The target is a pyridoxamine 5'-phosphate oxidase family protein from Nocardia. The site is a patch of strands, helical residues and loops that mixes nonpolar and charged side chains.

Target sequence: MGKRVVGTGSESSGDPRALSLVAALELLGYASAGRLIYIRHALPTLHPAGHLLEGGDLIVFLAATASLGPQRQVVSYQADPLDPATGLRWCVLVTGISNEITDPAEQRHYRTVMPLVAGARPRLLRIHPELAERIADLDGVNER

The starting binder is an antibody Fv: VH: QVQLVQSGAEVKKPGSSVKVSCKASGYTFTDYFMHWVRQAPGQGLEWIGYIDPEDDDTEYNQKFKDKATITADESTNTAYMELSSLRSEDTAVYYCARMFLGFDYWGQGTLVTVSS VL: DIQMTQSPSTLSASVGDRVTITCSASSSIKSLHWYQQKPGKAPKLLIYTNVYLESGVPARFSGSGSGTEFTLTISSLQPDDFATYYCHQNDKLPSTFGQGTKVEVK

Predicted starting complex, target first:
Amino acid sequence: MGKRVVGTGSESSGDPRALSLVAALELLGYASAGRLIYIRHALPTLHPAGHLLEGGDLIVFLAATASLGPQRQVVSYQADPLDPATGLRWCVLVTGISNEITDPAEQRHYRTVMPLVAGARPRLLRIHPELAERIADLDGVNER
Amino acid sequence: QVQLVQSGAEVKKPGSSVKVSCKASGYTFTDYFMHWVRQAPGQGLEWIGYIDPEDDDTEYNQKFKDKATITADESTNTAYMELSSLRSEDTAVYYCARMFLGFDYWGQGTLVTVSS
Amino acid sequence: DIQMTQSPSTLSASVGDRVTITCSASSSIKSLHWYQQKPGKAPKLLIYTNVYLESGVPARFSGSGSGTEFTLTISSLQPDDFATYYCHQNDKLPSTFGQGTKVEVK
């Protein structure tokens, strides 16, 4: 995958893919959905997901058919936000430890504030971000 | 695996009512709202409303508020939509659809024909 | 209510053409979905939330846009792609669709 270096959005020196957690979360705030990536039986598994941000954490919702267990695990979340300041669409990847949200009051809260899943009772994960990356913007999907 | 199967086509007279069913399988019925969408002949798609099958909470497009009644039976995993006081302009294909990041699964559609 | 306006209403194209369909929302939305519908069939989800391909959808389909302006692009039209396409928002009730774009053989 080709990488386009942009002179904005990176807070980390030395690694052009590095992205501060703050910058990554801000970019993810411009999107409402993405893909959860996790390992199951030694295979990378990708599942459609929606998200919101709360308190430095990423709240992710998945279809009930997702085979992800409730235990803690390292996962990645990828989305393609459009940065309104530059007009560029980025591929952003955030990696961290996940926990399923099982408390009924928290579940009701997130279902109320996630208008883009309106009316679903999906599985809810909290991801505590530890690493973020920006993969360079691509001109037109499928041009490679 | 996820499947929404609707009841068969109906021919009705003006002034009568019709009840269309949508049986869900392959997922937990109460985890997703069930939506209803109509398509008049040669026309586009128009949202009617939804039901939360867990607590029977509903929302309606104001246009259909006095026309459609949406219900669900959790014990049979079936949603229903009843159309009352049928008129010829109610002739359409009616779809049920599940919402998760878009309408990811649709019923096959039920043609309701109201003959004048 | 949020009005969704598609352009064009009808598009004549040949196999291999690059096809672009636009959808405009009357006010800003975060999430726009695209569906394909063939005669006598239910709509089929192609693109959810602006840009993401639904499982099993060919890579020649792509979505873009944000705010009030969105596009669906087919990079190289195939015989299976002659159909009607709808955009859809569910950010605010009532949920609304564009009027549709029929892609037909030139």

Every structure and outcome here is computed, and none comes from a binding experiment. HC and LC mark the binder's heavy and light chains, each numbered sequentially. Every round mutates the best design so far and is compared with it.

## Round 1

What does LC Leu53Arg, which puts a positive charge in CDR-L2, do?

Result: Computed binding goes down. Neither the starting design nor the variant can be placed reliably on the target, so no contact explains the drop.

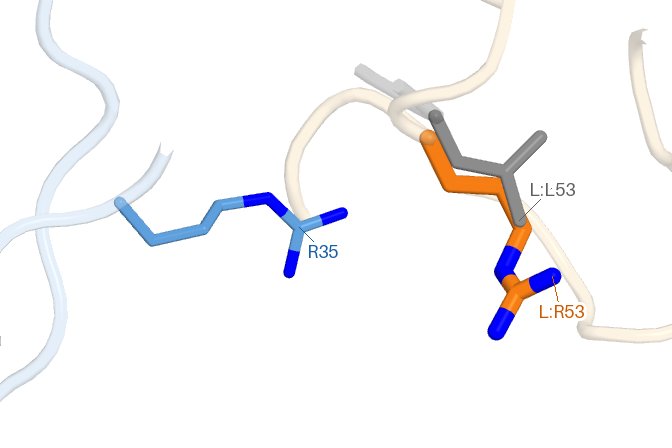
LC Leu53Arg is shown near target Arg35, with the old side chain gray, the new one orange and the target blue. Each close-up shows one of several predicted models, with close polar atoms joined by dashes; the text counts only contacts that most of the models share.

## Round 2

How does the binder fare with two aromatic rings removed, by HC Phe100Leu in CDR-H3 and LC Tyr52Ser in CDR-L2?

Result: The pair is expected to hurt. The binding arrangement remains uncertain, and the two effects cannot be separated.

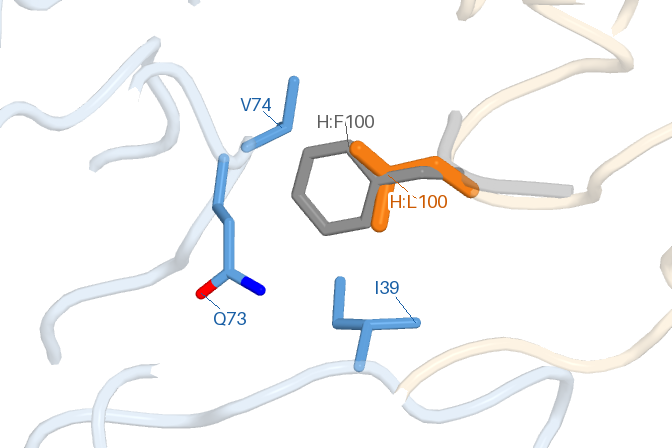
HC Phe100Leu is shown with target Ile39, Gln73 and Val74, the old binder laid onto the new pose.

## Round 3

What if HC Phe100Leu comes with HC Asp31Gly in CDR-H1?

Result: The modelled interface deteriorates. Glycine removes a charge and loosens the backbone, while leucine offers less surface than phenylalanine, but there are no dependable contacts to show which matters.

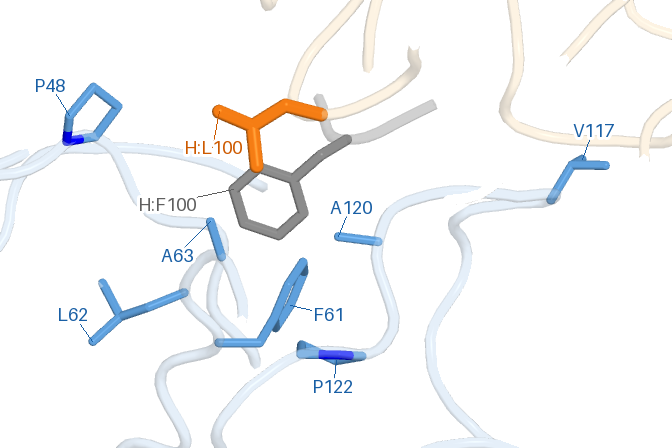
HC Phe100Leu appears among target Phe61, Leu62, Ala63 and Val117.

## Round 4

What follows from HC Phe100Ala alone?

Result: Computed binding falls. The docking is still unsettled, but this time the loss belongs to one mutation. All three variants lacking this ring do worse, which suggests that its large nonpolar surface is useful.

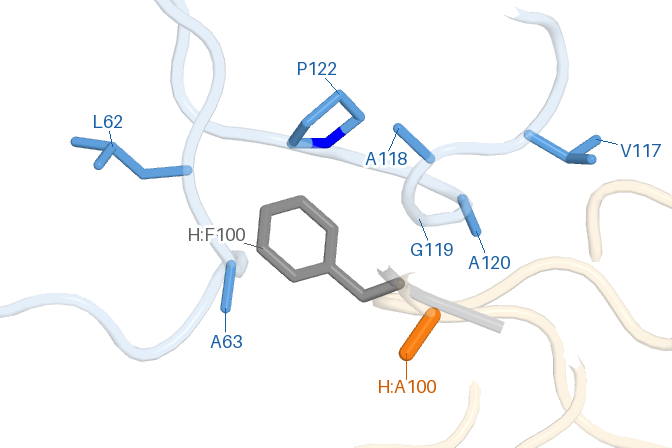
HC Phe100Ala is drawn with target Leu62, Ala63, Val117 and Ala118.

## Round 5

Does HC Phe33Asn in CDR-H1, together with LC Tyr52Phe, help or hurt?

Result: It is expected to hurt. One mutation trades a ring for a small amide, and the other removes a hydroxyl able to form hydrogen bonds. Without a trustworthy complex, the cause stays open.

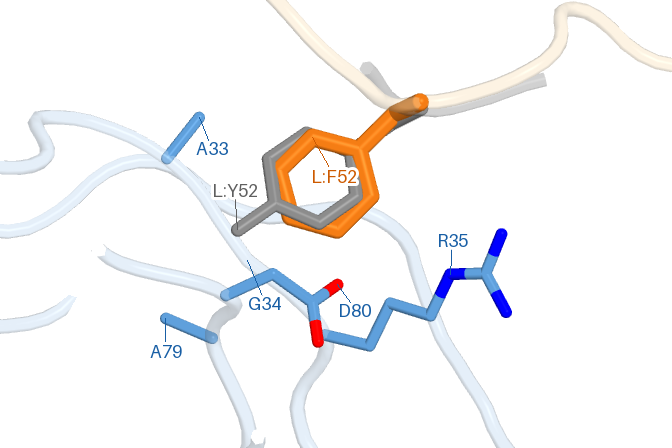
LC Tyr52Phe is shown beside target Gly34, Arg35 and Asp80.

## Round 6

What is the effect of HC Phe33Leu with LC Asp91Ser in CDR-L3?

Result: Computed binding goes down, again with no clear placement to interpret. The starting design remains the best design so far.

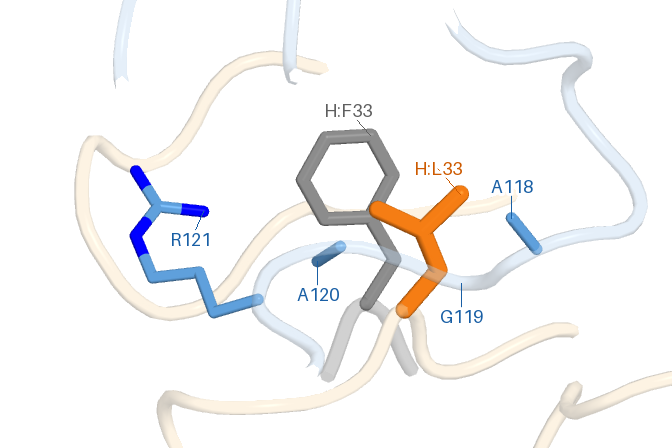
HC Phe33Leu appears with target Ala118, Gly119, Ala120 and Arg121.

## Round 7

How do HC Tyr32Phe in CDR-H1 and LC Val51Leu in CDR-L2 affect the design?

Result: The modelled interface improves, and both mutations are carried forward. The binder, previously hard to place, now takes a definite position. HC Phe32 rests against target Ala120 and Pro122, and LC Leu51 against target Asp80.

Losing the hydroxyl may suit the ring's nonpolar neighbours, and leucine may reach the target more readily than the shorter valine. Since the mutations arrive together, neither can be credited alone.

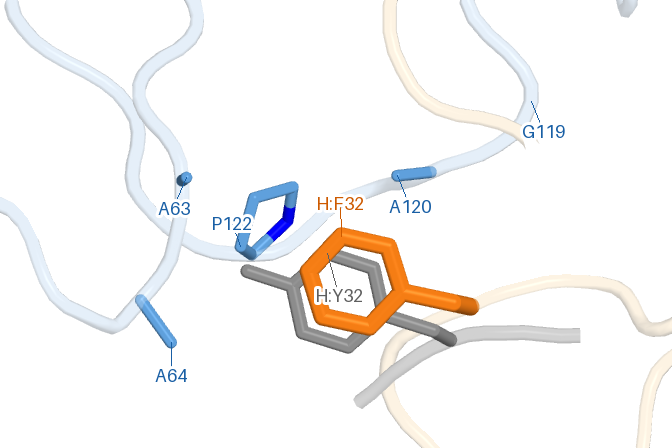
HC Tyr32Phe is drawn among target Ala64, Ala120 and Pro122.

## Round 8

What happens when two leucines become small and polar, through HC Leu101Ser in CDR-H3 and LC Leu51Thr?

Result: Computed binding drops sharply, and both leucines stay. Beforehand, HC Leu101 lies against target Pro48 and Ala49, and LC Leu51 meets target Asp80. Afterwards, the binder no longer has a reliable position. Lost packing at one or both sites is a plausible cause.

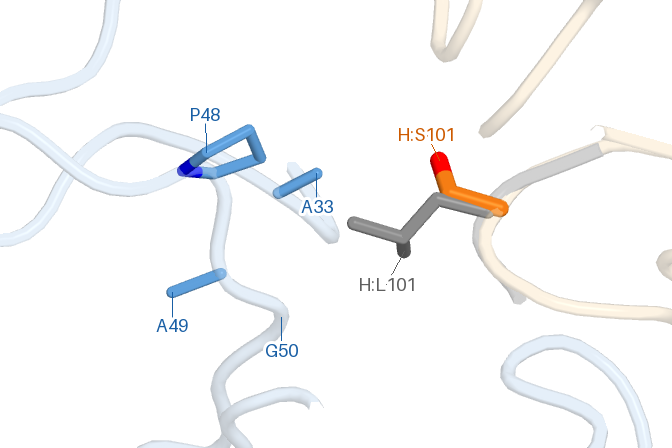
HC Leu101Ser is shown with target Pro48, Ala49 and Gly50, the variant laid onto the earlier design's pose.

## Round 9

What does the framework mutation LC Tyr48Trp do?

Result: It is expected to help, and it is kept. The tyrosine touches target Pro48, whereas the tryptophan retains that contact and also reaches target Arg35. Its broader ring probably offers a better surface for the long arginine side chain. Elsewhere, HC Phe33 gains contact with target Ala118.

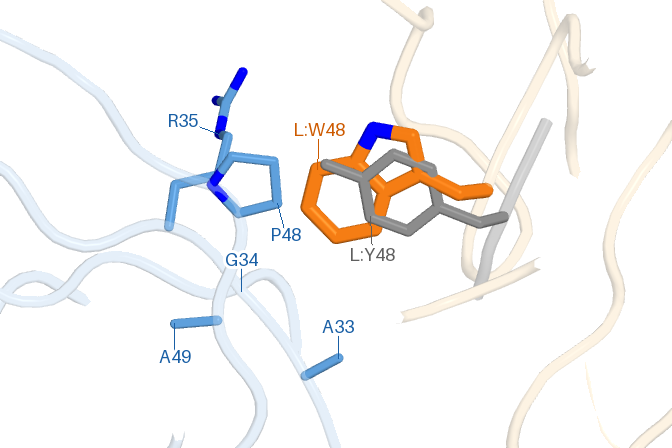
LC Tyr48Trp appears beside target Gly34, Arg35 and Pro48.

## Round 10

How does the interface respond to HC Met99Ile in CDR-H3 and LC Asn90Tyr in CDR-L3?

Result: Computed binding goes up, and both mutations join the best design so far. LC Asn90 only grazes target Pro115 and Ala118, while the tyrosine sits against target Leu116 and Val117. HC Met99 brushes target Ala118 through Ala120, and the isoleucine brushes only Gly119.

Nearby, the HC Thr30 backbone gains a hydrogen bond to target Arg121, HC Phe100 picks up target Ala118, and HC Phe33 exchanges target Ala118 for Ala120. Covering two hydrophobic side chains with a ring could explain the gain, but neither mutation is tested alone.

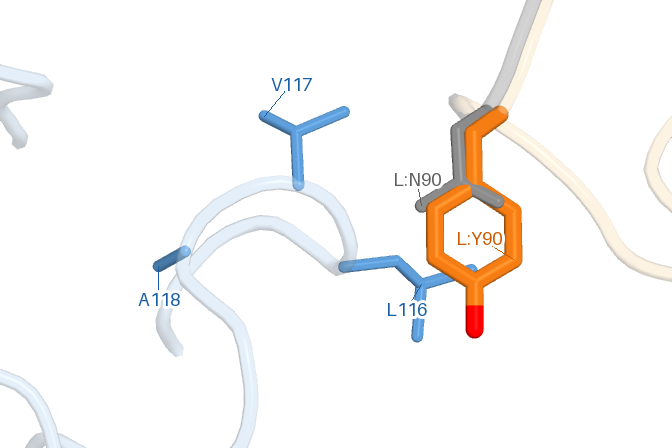
LC Asn90Tyr is drawn with target Leu116, Val117 and Ala118.

## Round 11

What comes of adding positive charge with HC Asp57Lys in CDR-H2 and LC Leu53Arg?

Result: Computed binding is essentially unchanged, and the pair is not kept. Neither position makes a lasting contact with the target before or after, which may be why the swaps matter little here. That leaves the earlier cost of LC Leu53Arg in the starting design unexplained.

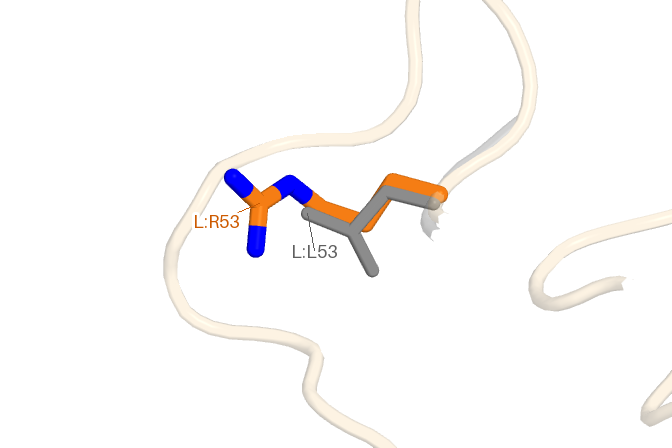
LC Leu53Arg is shown with no target residue close enough to draw.

## Round 12

How does the binder fare with HC Leu101Phe and LC Leu51Ser?

Result: The modelled interface deteriorates greatly, so the pair is dropped. HC Leu101 fits against target Pro48, Ala49 and Val117, and shares a backbone hydrogen bond with that valine, while LC Leu51 touches target Asp80. The variant has no dependable binding arrangement.

Phenylalanine may be too bulky for this spot. However, both large losses also replace LC Leu51 with a small polar residue, which could itself account for them.

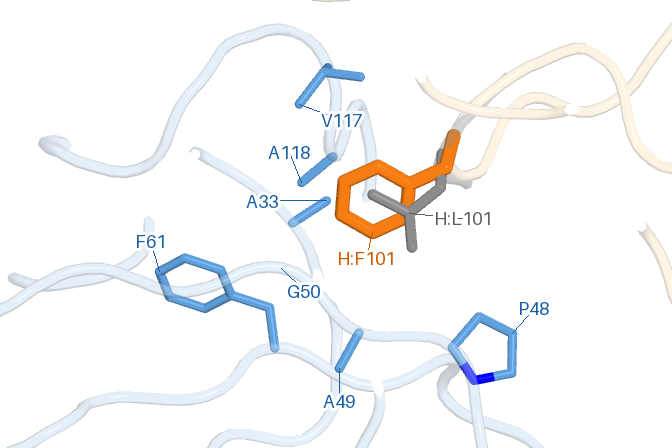
HC Leu101Phe appears among target Pro48, Ala49, Phe61 and Val117.

## Round 13

What is the effect of HC Phe33Leu with LC Ser31Gly in CDR-L1?

Result: These mutations are expected to hurt and are set aside. HC Phe33 covers target Gly119 and Ala120, but leucine retains only the alanine. A flat ring may lie better along this stretch of tiny residues. Glycine also gives up the hydrogen bond from LC Ser31 to target Ser32, so either change could contribute.

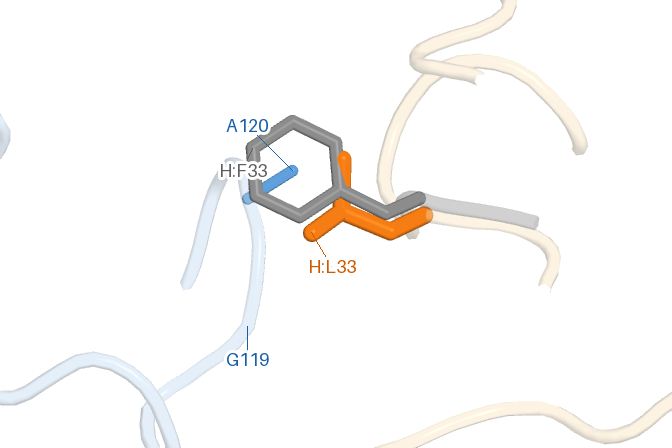
HC Phe33Leu is shown next to target Gly119 and Ala120.

## Round 14

What happens with HC Phe100Tyr and LC Tyr90Val?

Result: Computed binding goes down, and neither is kept. HC Phe100 nestles against target Phe61, Leu62, Ala63 and Ala118. Tyrosine adds hydrogen bonds to the backbone of target Pro48 and Ala63 but loses the Phe61 contact. LC Val90 only skims target Leu116 and Val117, which the larger ring covers.

Elsewhere, HC Asp31 gains a backbone hydrogen bond with target Ala120 and contact with target Arg121, HC Tyr50 meets target Leu116, and HC Phe32 loses target Ala64. The new contacts apparently fail to repay the lost packing, though the cost cannot be assigned to one mutation.

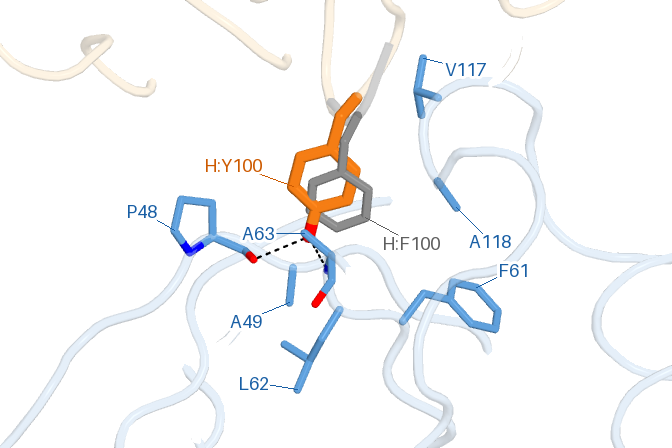
HC Phe100Tyr is drawn with target Pro48, Phe61, Leu62 and Ala63.

## What this target wants

The best design overall comes from round 10: VH: QVQLVQSGAEVKKPGSSVKVSCKASGYTFTDFFMHWVRQAPGQGLEWIGYIDPEDDDTEYNQKFKDKATITADESTNTAYMELSSLRSEDTAVYYCARIFLGFDYWGQGTLVTVSS VL: DIQMTQSPSTLSASVGDRVTITCSASSSIKSLHWYQQKPGKAPKLLIWTNLYLESGVPARFSGSGSGTEFTLTISSLQPDDFATYYCHQYDKLPSTFGQGTKVEVK

It carries HC Tyr32Phe, HC Met99Ile, LC Tyr48Trp, LC Val51Leu and LC Asn90Tyr. Its predicted binding is far better than that of the starting design, and its interface is modelled with confidence.

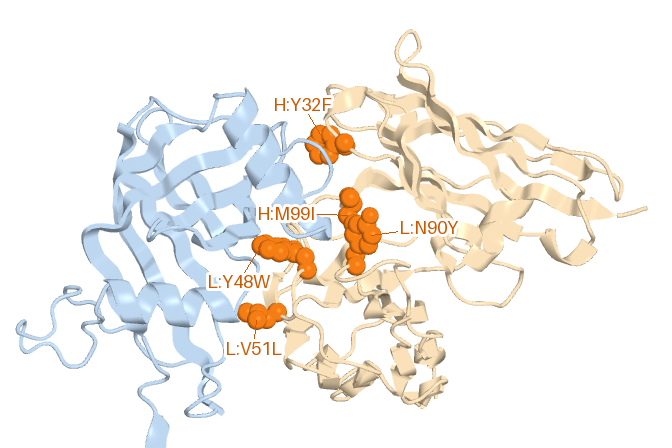
The whole complex shows the target in pale blue and the binder in pale orange, with side chains that differ from the start as orange spheres.

The predictions favor aromatic and aliphatic packing across the site. In CDR-H3, that means HC Phe100 against target Phe61 through Ala63, and HC Leu101 against target Pro48, Ala49 and Val117. In CDR-H1, HC Phe33 covers target Gly119 and Ala120, while HC Phe32 ends up on target Ala64 and Thr65. On the light chain, they favor LC Trp48 on target Arg35 and Pro48, the only gain traced to a single mutation, along with LC Leu51 on target Asp80 and LC Tyr90 on target Leu116 and Val117.

Polar contacts complete the modelled interface. LC Ser31 hydrogen bonds to target Ser32, and LC Tyr52 to target Asp80. HC Asp52 and HC Glu54 form salt bridges with target Arg121, although no round tests them.

The predictions disfavor shrinking the contacting rings or replacing the two leucines together, with most of that evidence coming from paired mutations. They show no benefit from adding positive charge away from the interface, or from gaining hydrogen bonds at the expense of nonpolar packing.